The surface this binder covers lies on a DUF1905 domain-containing protein from bacteria. It is mostly an oily strand face, edged by a loop that carries acidic and aromatic side chains, with basic residues nearby. The binder is a nanobody, a single antibody domain that reaches its target mainly through three loops, CDR1, CDR2 and CDR3. Residues in both chains are numbered sequentially from the first one shown.

Target sequence: MSQIGVNFKPGDKVIWWKRIPGGDYVYPVAAVVIALTAKRIKIQGDDDGEIVIRFVPPESLQKRESI
Starting binder, the first baseline: QVQLVESGGGLVQPGGSLRLSCAASGSISGLLLIGWYRQAPGEQRESVASMTNNGRKMYADSVKGRFTISRDNAKNTVALQMNSLKPEDTAVYYCHAIDLEYDGLVNYWGQGTQVTVSS

Predicted complex (target, then binder):
Amino acid sequence: MSQIGVNFKPGDKVIWWKRIPGGDYVYPVAAVVIALTAKRIKIQGDDDGEIVIRFVPPESLQKRESI
Amino acid sequence: QVQLVESGGGLVQPGGSLRLSCAASGSISGLLLIGWYRQAPGEQRESVASMTNNGRKMYADSVKGRFTISRDNAKNTVALQMNSLKPEDTAVYYCHAIDLEYDGLVNYWGQGTQVTVSS
């Protein structure tokens, strides 16, 4: 899901809609934007109690302020 | 805080149908995820069906084509229609939701409703 005009910046609070292998199943992970790269967004998330660092496509992220 | 209450469980013969309902104390339209898990004795709890806040429906492979999740925003409920039931569907079924709160994501669970498929 893309949002027209949305720019991510370090510190943004987001929901990462994590894809589960084997299809179109997604699960929400609360995360914070750490950095931007050319094609991906580096995030730190709390995945069911485990702190994870991931590089994810912008379309998998939703800003929490828009919720 | 969200409270979830299941109903509709019971005893049914193989091939039969049941409809589970989950009533939420808060608005279900604001939840990030709502759905159903199940747990049989001695087994791990597993996801059965769920729906995201934008209406995306997801199913475990073992129930796809037999179970249908739906929601009724006016009644603030989510339902699981279970058709073509098999003995392996026997389990306690739990309503589950994820909401975004001040400190992040919070999981809510119902108390469960027993489904028994037996001749």

In the starting model, binder Leu32 and Leu33 (CDR1) cover target Ile15, Trp17 and Tyr27. Thr52, Arg56 and Met58 (CDR2) meet Trp17, Asp24, Tyr25 and Val26. Ile98, Leu100 and Leu105 (CDR3) cover the stretch from Tyr27 to Ala30, along with Arg64 and Ile67. Poses and effects alike are computed, not measured: each reported effect rests on how a structure prediction model rates the interface. Each variant is compared with the current baseline, which changes only when a variant is predicted to do better.

**Trial 1: I98L/L105F**

The I98L/L105F change is predicted to hurt binding, by a plain margin, so the baseline stays. Both swaps are in CDR3. In the baseline, Ile98 rests on target Tyr27 and Pro28, and Leu105 covers Pro28, Val29 and Ala30. With Leu98 and Phe105 the model settles on no reliable placement, so there are no new contacts to read. The larger, flat ring of Phe105 may fit this strand less well than leucine, but the two swaps are not separated.

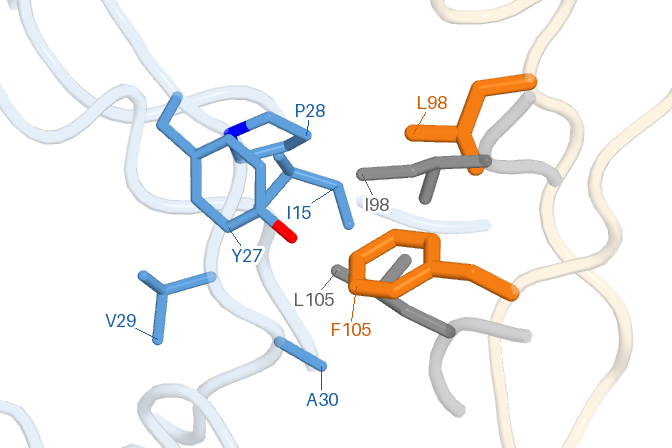
Close-up of I98L and L105F, with the old side chains in gray, the new ones in orange and target residues Ile15, Tyr27, Pro28, Val29 and Ala30 in blue. These views use one predicted model apiece and draw its polar contacts as dashes; some don't hold up in repeat predictions, and the text doesn't count them.

**Trial 2: S50G/Y59S**

For the S50G/Y59S variant, the predicted strength of binding grows by a large margin, and both swaps enter the baseline. Position 50 has only slight contact with target Tyr25 before and after. Tyr59, also in CDR2, has no lasting contact, whereas the backbone of Ser59 hydrogen-bonds to Asp24, including to its backbone. Nearby, Met58 now also reaches Asp24, the binder's Asp61 pairs backbone to backbone with Gly22, and Arg56 no longer sits near the like-charged Arg19. Smaller side chains may let this edge of the binder come closer to the loop.

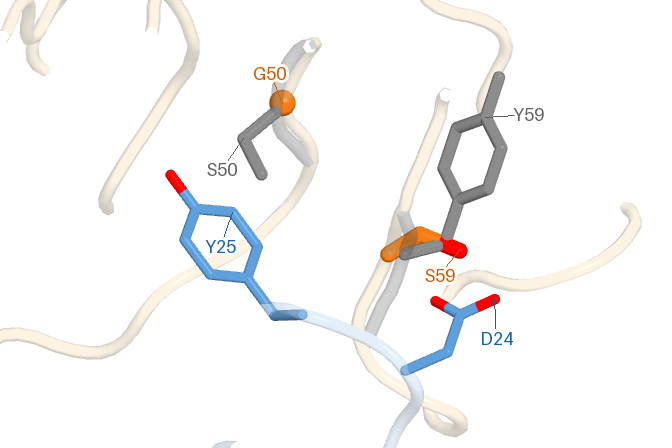
Close-up of S50G and Y59S beside target residues Asp24 and Tyr25, with the old binder laid onto the new pose.

**Trial 3: L33D/I98F**

Summary for L33D/I98F: a large predicted setback, and the baseline stays. Leu33 (CDR1) lies against target Tyr25, and Ile98 against Tyr27 and Pro28. In the variant the whole binder is placed differently: Asp33 forms a salt bridge with Lys18 and touches Pro21, while Phe98 lies on Arg19 and Pro21. An acid in place of an oily residue probably favors the basic lysine over the original greasy patch. The new salt bridge does not make up for the lost arrangement.

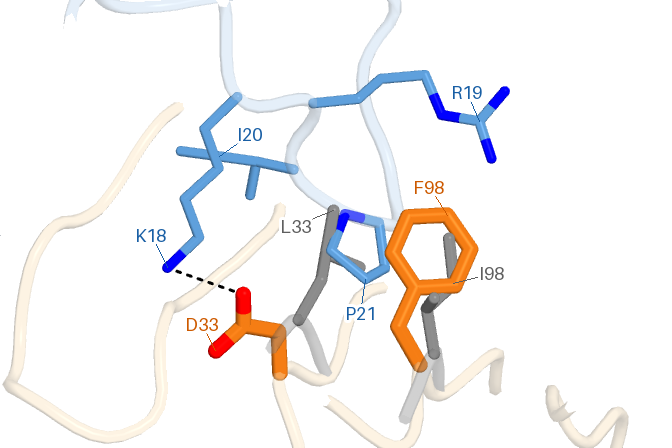
Close-up of L33D and I98F beside target residues Lys18, Arg19, Ile20 and Pro21, with the old binder laid onto the new pose.

**Trial 4: M58V/I98V**

The M58V/I98V change is predicted to help binding, by a plain margin, and both swaps join the baseline. Met58 (CDR2) touches target Asp24, Tyr25 and Val26; Val58 keeps the first two. Ile98 (CDR3) touches Tyr27 and Pro28; Val98 keeps only Pro28. Arg56 also loses its hydrogen bond to the backbone of Asp24, while Asp61 gains contact with Gly23. On balance contacts are lost, so they do not explain the gain.

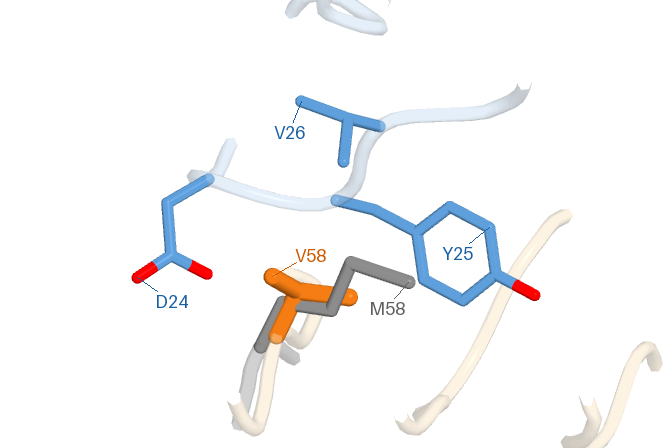
Close-up of M58V beside target residues Asp24, Tyr25 and Val26.

**Trial 5: L32Y/L33D/L105A**

For the L32Y/L33D/L105A variant, the predicted strength of binding shrinks by a large margin; the baseline stays. In that baseline, Leu32 covers target Ile15, Trp17, Pro28 and Ile67, Leu33 covers Tyr25, Tyr27 and Pro28, and Leu105 covers Pro28 to Ala30. The variant takes a different pose. Tyr32 has no lasting contact, Asp33 pairs with Lys18 and touches Pro21, and Ala105 only brushes Arg40. Three oily side chains are given up together, which probably removes much of what holds the original pose.

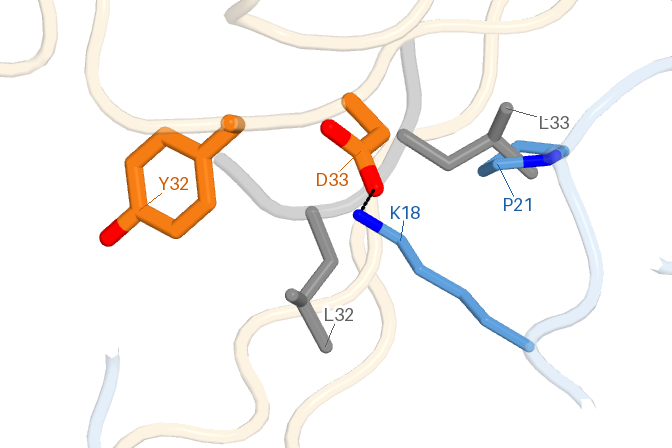
Close-up of L32Y and L33D beside target residues Lys18 and Pro21, with the old binder laid onto the new pose.

**Trial 6: L32Y/L33Y**

Summary for L32Y/L33Y: a large predicted setback, with no change to the baseline. These neighboring CDR1 leucines together cover target Ile15, Trp17, Tyr25, Tyr27, Pro28 and Ile67. With two tyrosines the model gives no placement it trusts, so the fate of those contacts is unknown. Two bulkier, more polar side chains may be hard to fit where leucines sat.

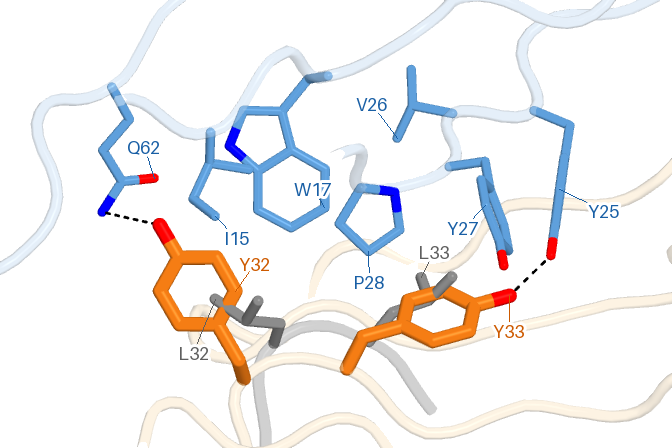
Close-up of L32Y and L33Y beside target residues Ile15, Trp17, Tyr25, Val26, Tyr27, Pro28 and Gln62.

**Trial 7: N54Y/G104K**

The N54Y/G104K change is predicted to hurt binding, by a large margin, and the baseline stays. Neither Asn54 (CDR2) nor Gly104 (CDR3) has a lasting target contact to lose. The variant's pose is too uncertain to show what Tyr54 or Lys104 does, so the contacts leave the result unexplained and the two swaps stay entangled.

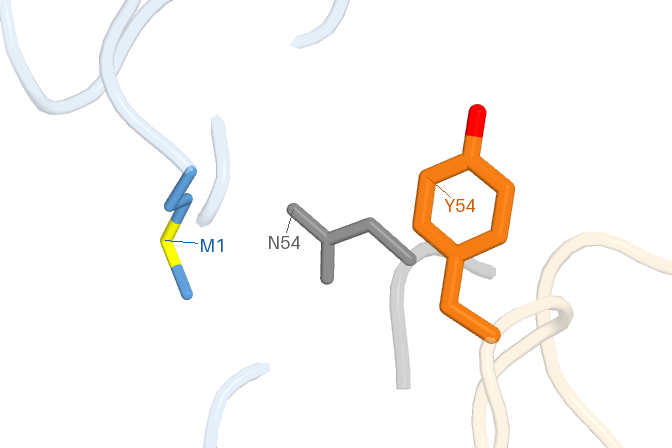
Close-up of N54Y beside target residue Met1.

**Trial 8: L32K/L100F**

For the L32K/L100F variant, the predicted strength of binding shrinks by a large margin, leaving the baseline as it was. Leu32 covers target Ile15, Trp17, Pro28 and Ile67; Lys32 keeps only Ile15. In CDR3, Leu100 lies on Arg64 and Ile67, while Phe100 touches Ile15, Ala30 and Arg64. His96 and Asn107 pick up contacts with Tyr27. A charged lysine is probably a poor substitute for leucine against so oily a patch, though Phe100 may share the blame.

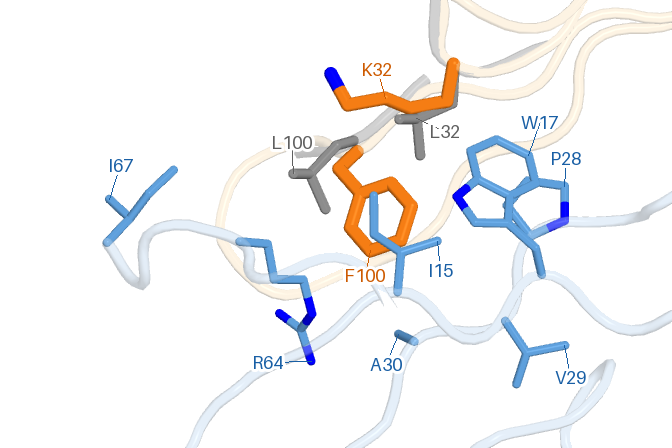
Close-up of L32K and L100F beside target residues Ile15, Trp17, Pro28, Val29, Ala30, Arg64 and Ile67.

**Trial 9: N53Y/H96I**

Summary for N53Y/H96I: a plain predicted setback; the baseline stays. Asn53 (CDR2) has only slight contact with target Trp17, Gln62 and Ile67. Tyr53 lies firmly on all three and hydrogen-bonds to Gln62. Ile96 (CDR3) grazes Tyr25 much as His96 did, and Leu100 lets go of Ile67. The contacts gained at position 53 outweigh those lost, so they do not account for the result.

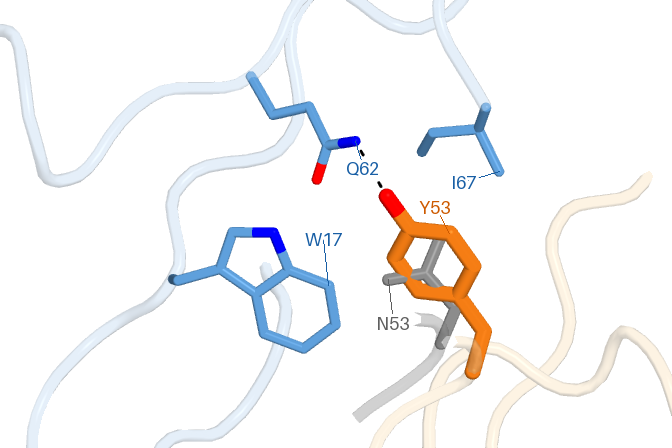
Close-up of N53Y beside target residues Trp17, Gln62 and Ile67.

**Trial 10: S59V/L100F**

The S59V/L100F change is predicted to hurt binding, by a large margin, and is not carried forward. The backbone of Ser59 hydrogen-bonds to target Asp24 and Tyr25; Val59 keeps only a backbone pairing with Asp24. Phe100 trades Leu100's contact with Ile67 for one with Ile15 and stays on Arg64. Leu32, Leu33 and Leu105 each lose a contact as well. The bulkier Val59 may disturb the backbone pairing, but Phe100 changes at the same time.

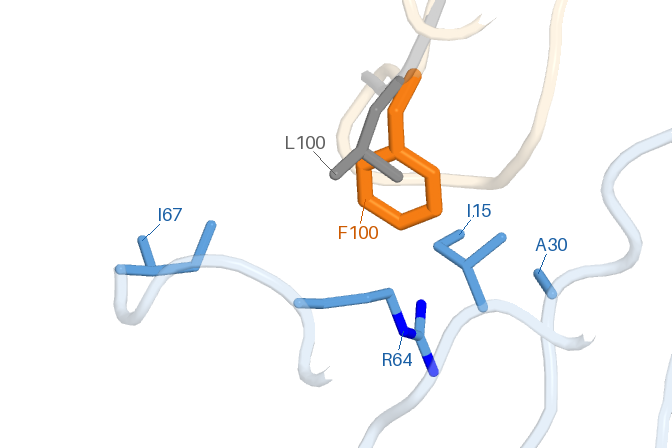
Close-up of L100F beside target residues Ile15, Ala30, Arg64 and Ile67.

**Trial 11: G50S/N54L/V58M**

For the G50S/N54L/V58M variant, the predicted strength of binding shrinks by a large margin, and the baseline stays. All three swaps are in CDR2, and two restore starting residues. Ser50 loses Gly50's slight contact with target Tyr25, Leu54 gains Gln62, and Met58 exchanges Asp24 for Val26. Arg56 regains its hydrogen bond to the backbone of Asp24 but again sits near Arg19. Leu33 loses Tyr25 and Pro28. That like-charge closeness may cost something, but no single swap can be blamed.

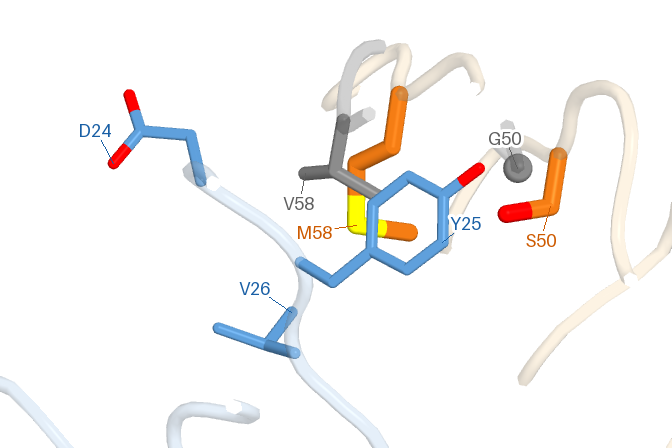
Close-up of G50S and V58M beside target residues Asp24, Tyr25 and Val26.

**Trial 12: K57Q/V58I/L100R**

Summary for K57Q/V58I/L100R: a plain predicted setback, so the baseline holds. Gln57 only brushes target Asp24, as Lys57 did. Ile58 keeps Val58's contacts with Asp24 and Tyr25 and adds Val26. Arg100 gives up Leu100's hold on Arg64 and Ile67, leaving slight contact with Ile15 and Gln62. Arginine beside the target's own Arg64 is likely to be unwelcome, since both are positive.

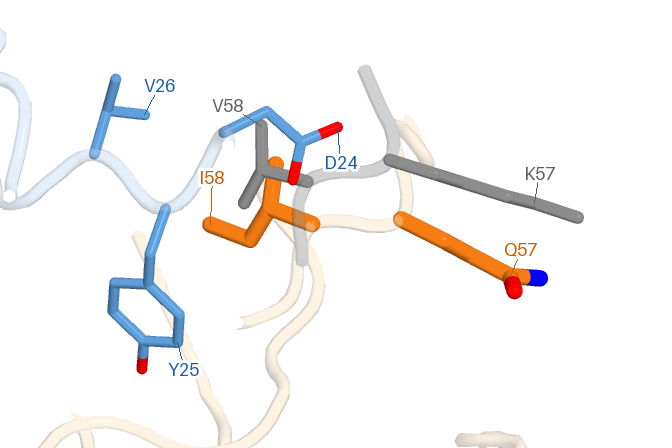
Close-up of K57Q and V58I beside target residues Asp24, Tyr25 and Val26.

**Trial 13: L32Q/R56I/L105I**

The L32Q/R56I/L105I change is predicted to hurt binding, by a large margin; the baseline is kept. Gln32 merely grazes target Trp17 and Pro28, where Leu32 also covers Ile15 and Ile67. Ile56 moves from slight contact with Asp24 and Val26 to Met1. Ile105 keeps all of Leu105's contacts with Pro28, Val29 and Ala30. Polar glutamine probably suits the oily patch poorly, though the other swaps may contribute.

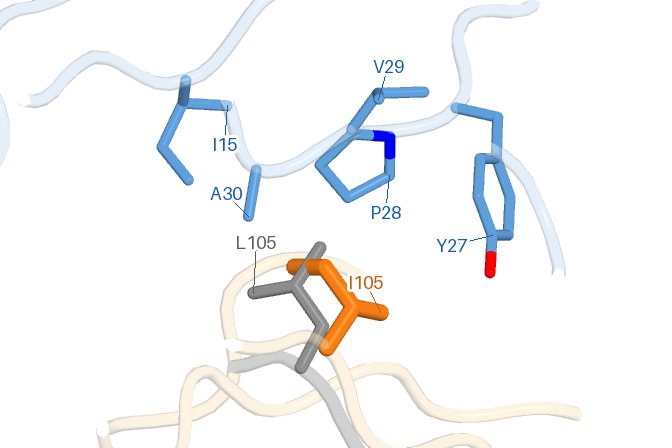
Close-up of L105I beside target residues Ile15, Tyr27, Pro28, Val29 and Ala30.

**Trial 14: V98F/L105G**

For the V98F/L105G variant, the predicted strength of binding shrinks by a plain margin, and neither swap is kept. Phe98 still touches target Pro28, as Val98 does. Gly105 just grazes Ala30, where Leu105 covers Pro28, Val29 and Ala30. His96 and Asn107 gain Tyr27, while Leu33 loses it. Glycine has no side chain with which to cover the strand, a likely part of the cost.

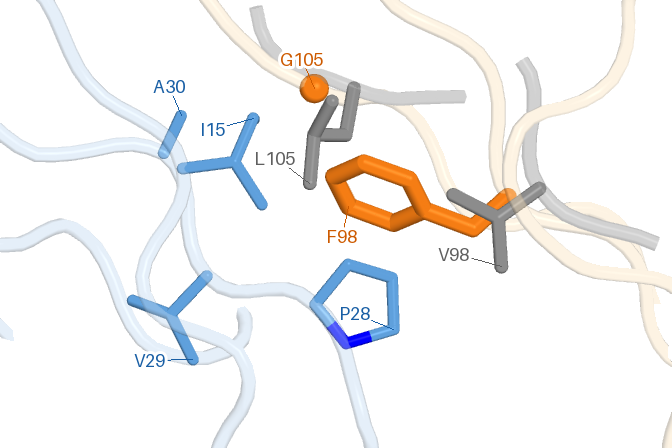
Close-up of V98F and L105G beside target residues Ile15, Pro28, Val29 and Ala30.

**Trial 15: R56K/L105Y**

Summary for R56K/L105Y: a large predicted setback, and the baseline stays. Lys56 loses Arg56's slight contact with target Asp24 and Val26. Tyr105 holds Pro28 but loses Val29 and Ala30. Leu32 also lets go of Trp17 and Ile67, though Val98 and Asn107 gain Tyr27. The large ring of Tyr105 may crowd this part of CDR3.

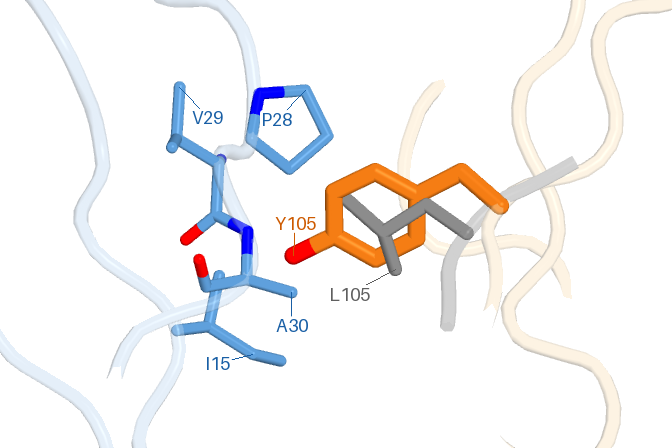
Close-up of L105Y beside target residues Ile15, Pro28, Val29 and Ala30.

**Trial 16: N54R/S59V/L100K**

The N54R/S59V/L100K change is predicted to hurt binding, by a large margin, leaving the baseline in place. Arg54 gains contact with target Gln62. Val59 keeps a backbone pairing with Asp24 but loses the rest of Ser59's hydrogen bonding. Lys100 has no lasting contact, where Leu100 held Arg64 and Ile67. A positive lysine near Arg64 is probably disfavored, but the S59V loss comes with it.

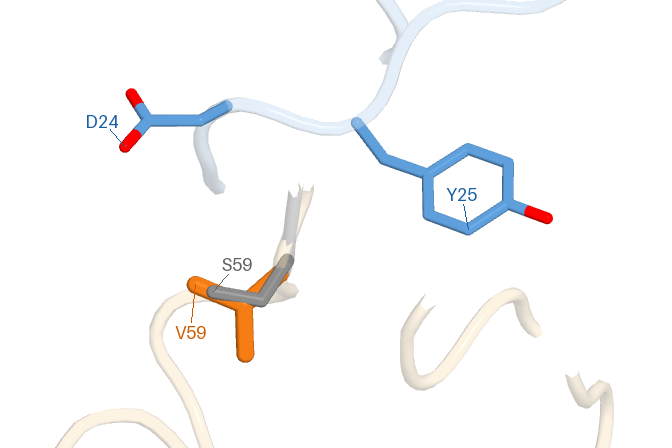
Close-up of S59V beside target residues Asp24 and Tyr25.

**Trial 17: L33D/N54E/V58A**

For the L33D/N54E/V58A variant, the predicted strength of binding shrinks by a large margin, and the baseline stays. Leu33 covers target Tyr25, Tyr27 and Pro28, Val58 touches Asp24 and Tyr25, and Asn54 has no lasting contact. The model finds no dependable pose for the variant, so its contacts cannot be read. Placing an acid where leucine meets an oily patch is a likely cost.

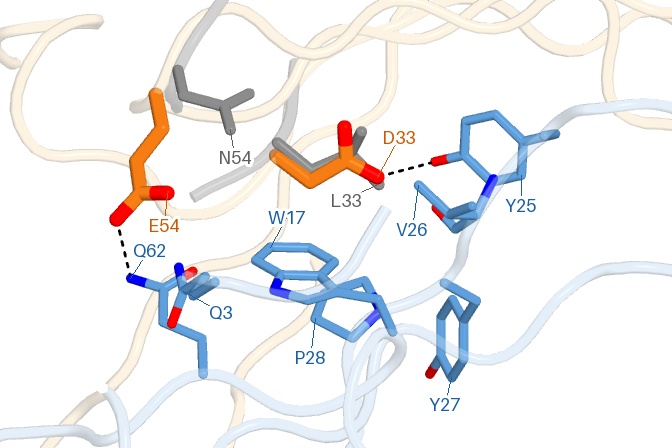
Close-up of L33D and N54E beside target residues Gln3, Trp17, Tyr25, Val26, Tyr27, Pro28 and Gln62.

**Trial 18: D99K/G104K/L105Q**

Summary for D99K/G104K/L105Q: a plain predicted improvement, and all three CDR3 swaps enter the baseline. Position 99 has no lasting contact before or after. Lys104 forms a salt bridge with target Asp46, where Gly104 touched nothing. Gln105 gives up Pro28 but keeps Val29, adds Tyr27, and hydrogen-bonds through its side chain to the backbone of Ala30 and Asp46. Asp103 now pairs with Lys13. Opposite charges meeting at Asp46 probably help, though the three swaps are not tested apart.

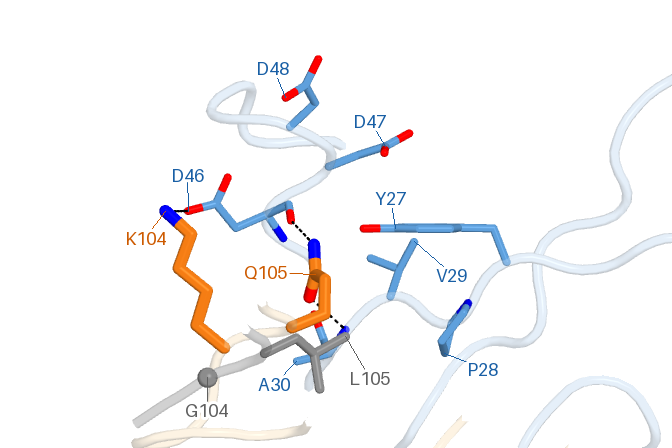
Close-up of G104K and L105Q beside target residues Tyr27, Pro28, Val29, Ala30, Asp46, Asp47 and Asp48.

**What this target wants**

The overall best design is this last baseline, carrying S50G, Y59S, M58V, I98V, D99K, G104K and L105Q. It is predicted to bind far better than the start.

Final binder: QVQLVESGGGLVQPGGSLRLSCAASGSISGLLLIGWYRQAPGEQRESVAGMTNNGRKVSADSVKGRFTISRDNAKNTVALQMNSLKPEDTAVYYCHAVKLEYDKQVNYWGQGTQVTVSS

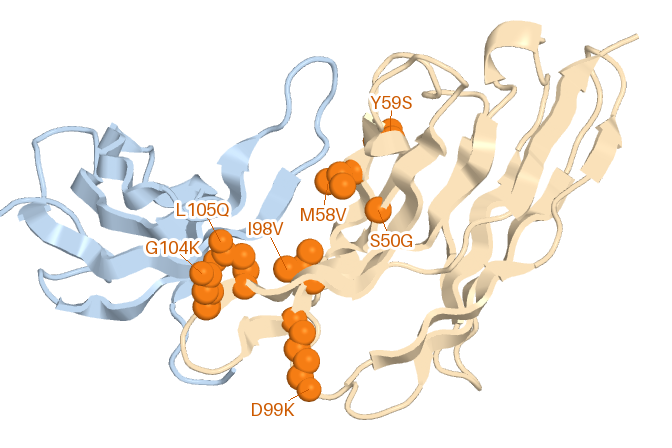
The whole final complex, with the target in pale blue, the binder in pale orange and the side chains that differ from the start as orange spheres.

The predictions favor an oily core with polar and charged contacts around it. In CDR1, leucine at 32 and 33 suits target Ile15, Tyr25 and Pro28. Every variant that replaces either one is predicted to be far worse, whether with tyrosine, lysine, glutamine or aspartate, though always alongside another swap.

In CDR2, the favored set is Gly50, Val58 and Ser59, which lies close to Asp24 and Tyr25. Valine at 59 fares badly twice, each time with a change at 100. Extra contacts from position 53 or 54 never come with a gain.

In CDR3, a compact valine at 98 and leucine at 100 are the safest choices. Phenylalanine, arginine and lysine at 100 all appear in losing variants, and the two positive ones lose the hold on Arg64. Position 105 is subtler: phenylalanine, alanine, isoleucine, glycine and tyrosine all appear in setbacks, while glutamine appears in a gain, together with Lys104. Lys104 also appears in a setback beside Tyr54, so its value may depend on its partners.

The main things to avoid are charge in the oily CDR1 patch, positive charge beside Arg64, and judging a swap by its number of contacts alone. Most swaps are tested in company, so these remain leanings of the model, not proven rules.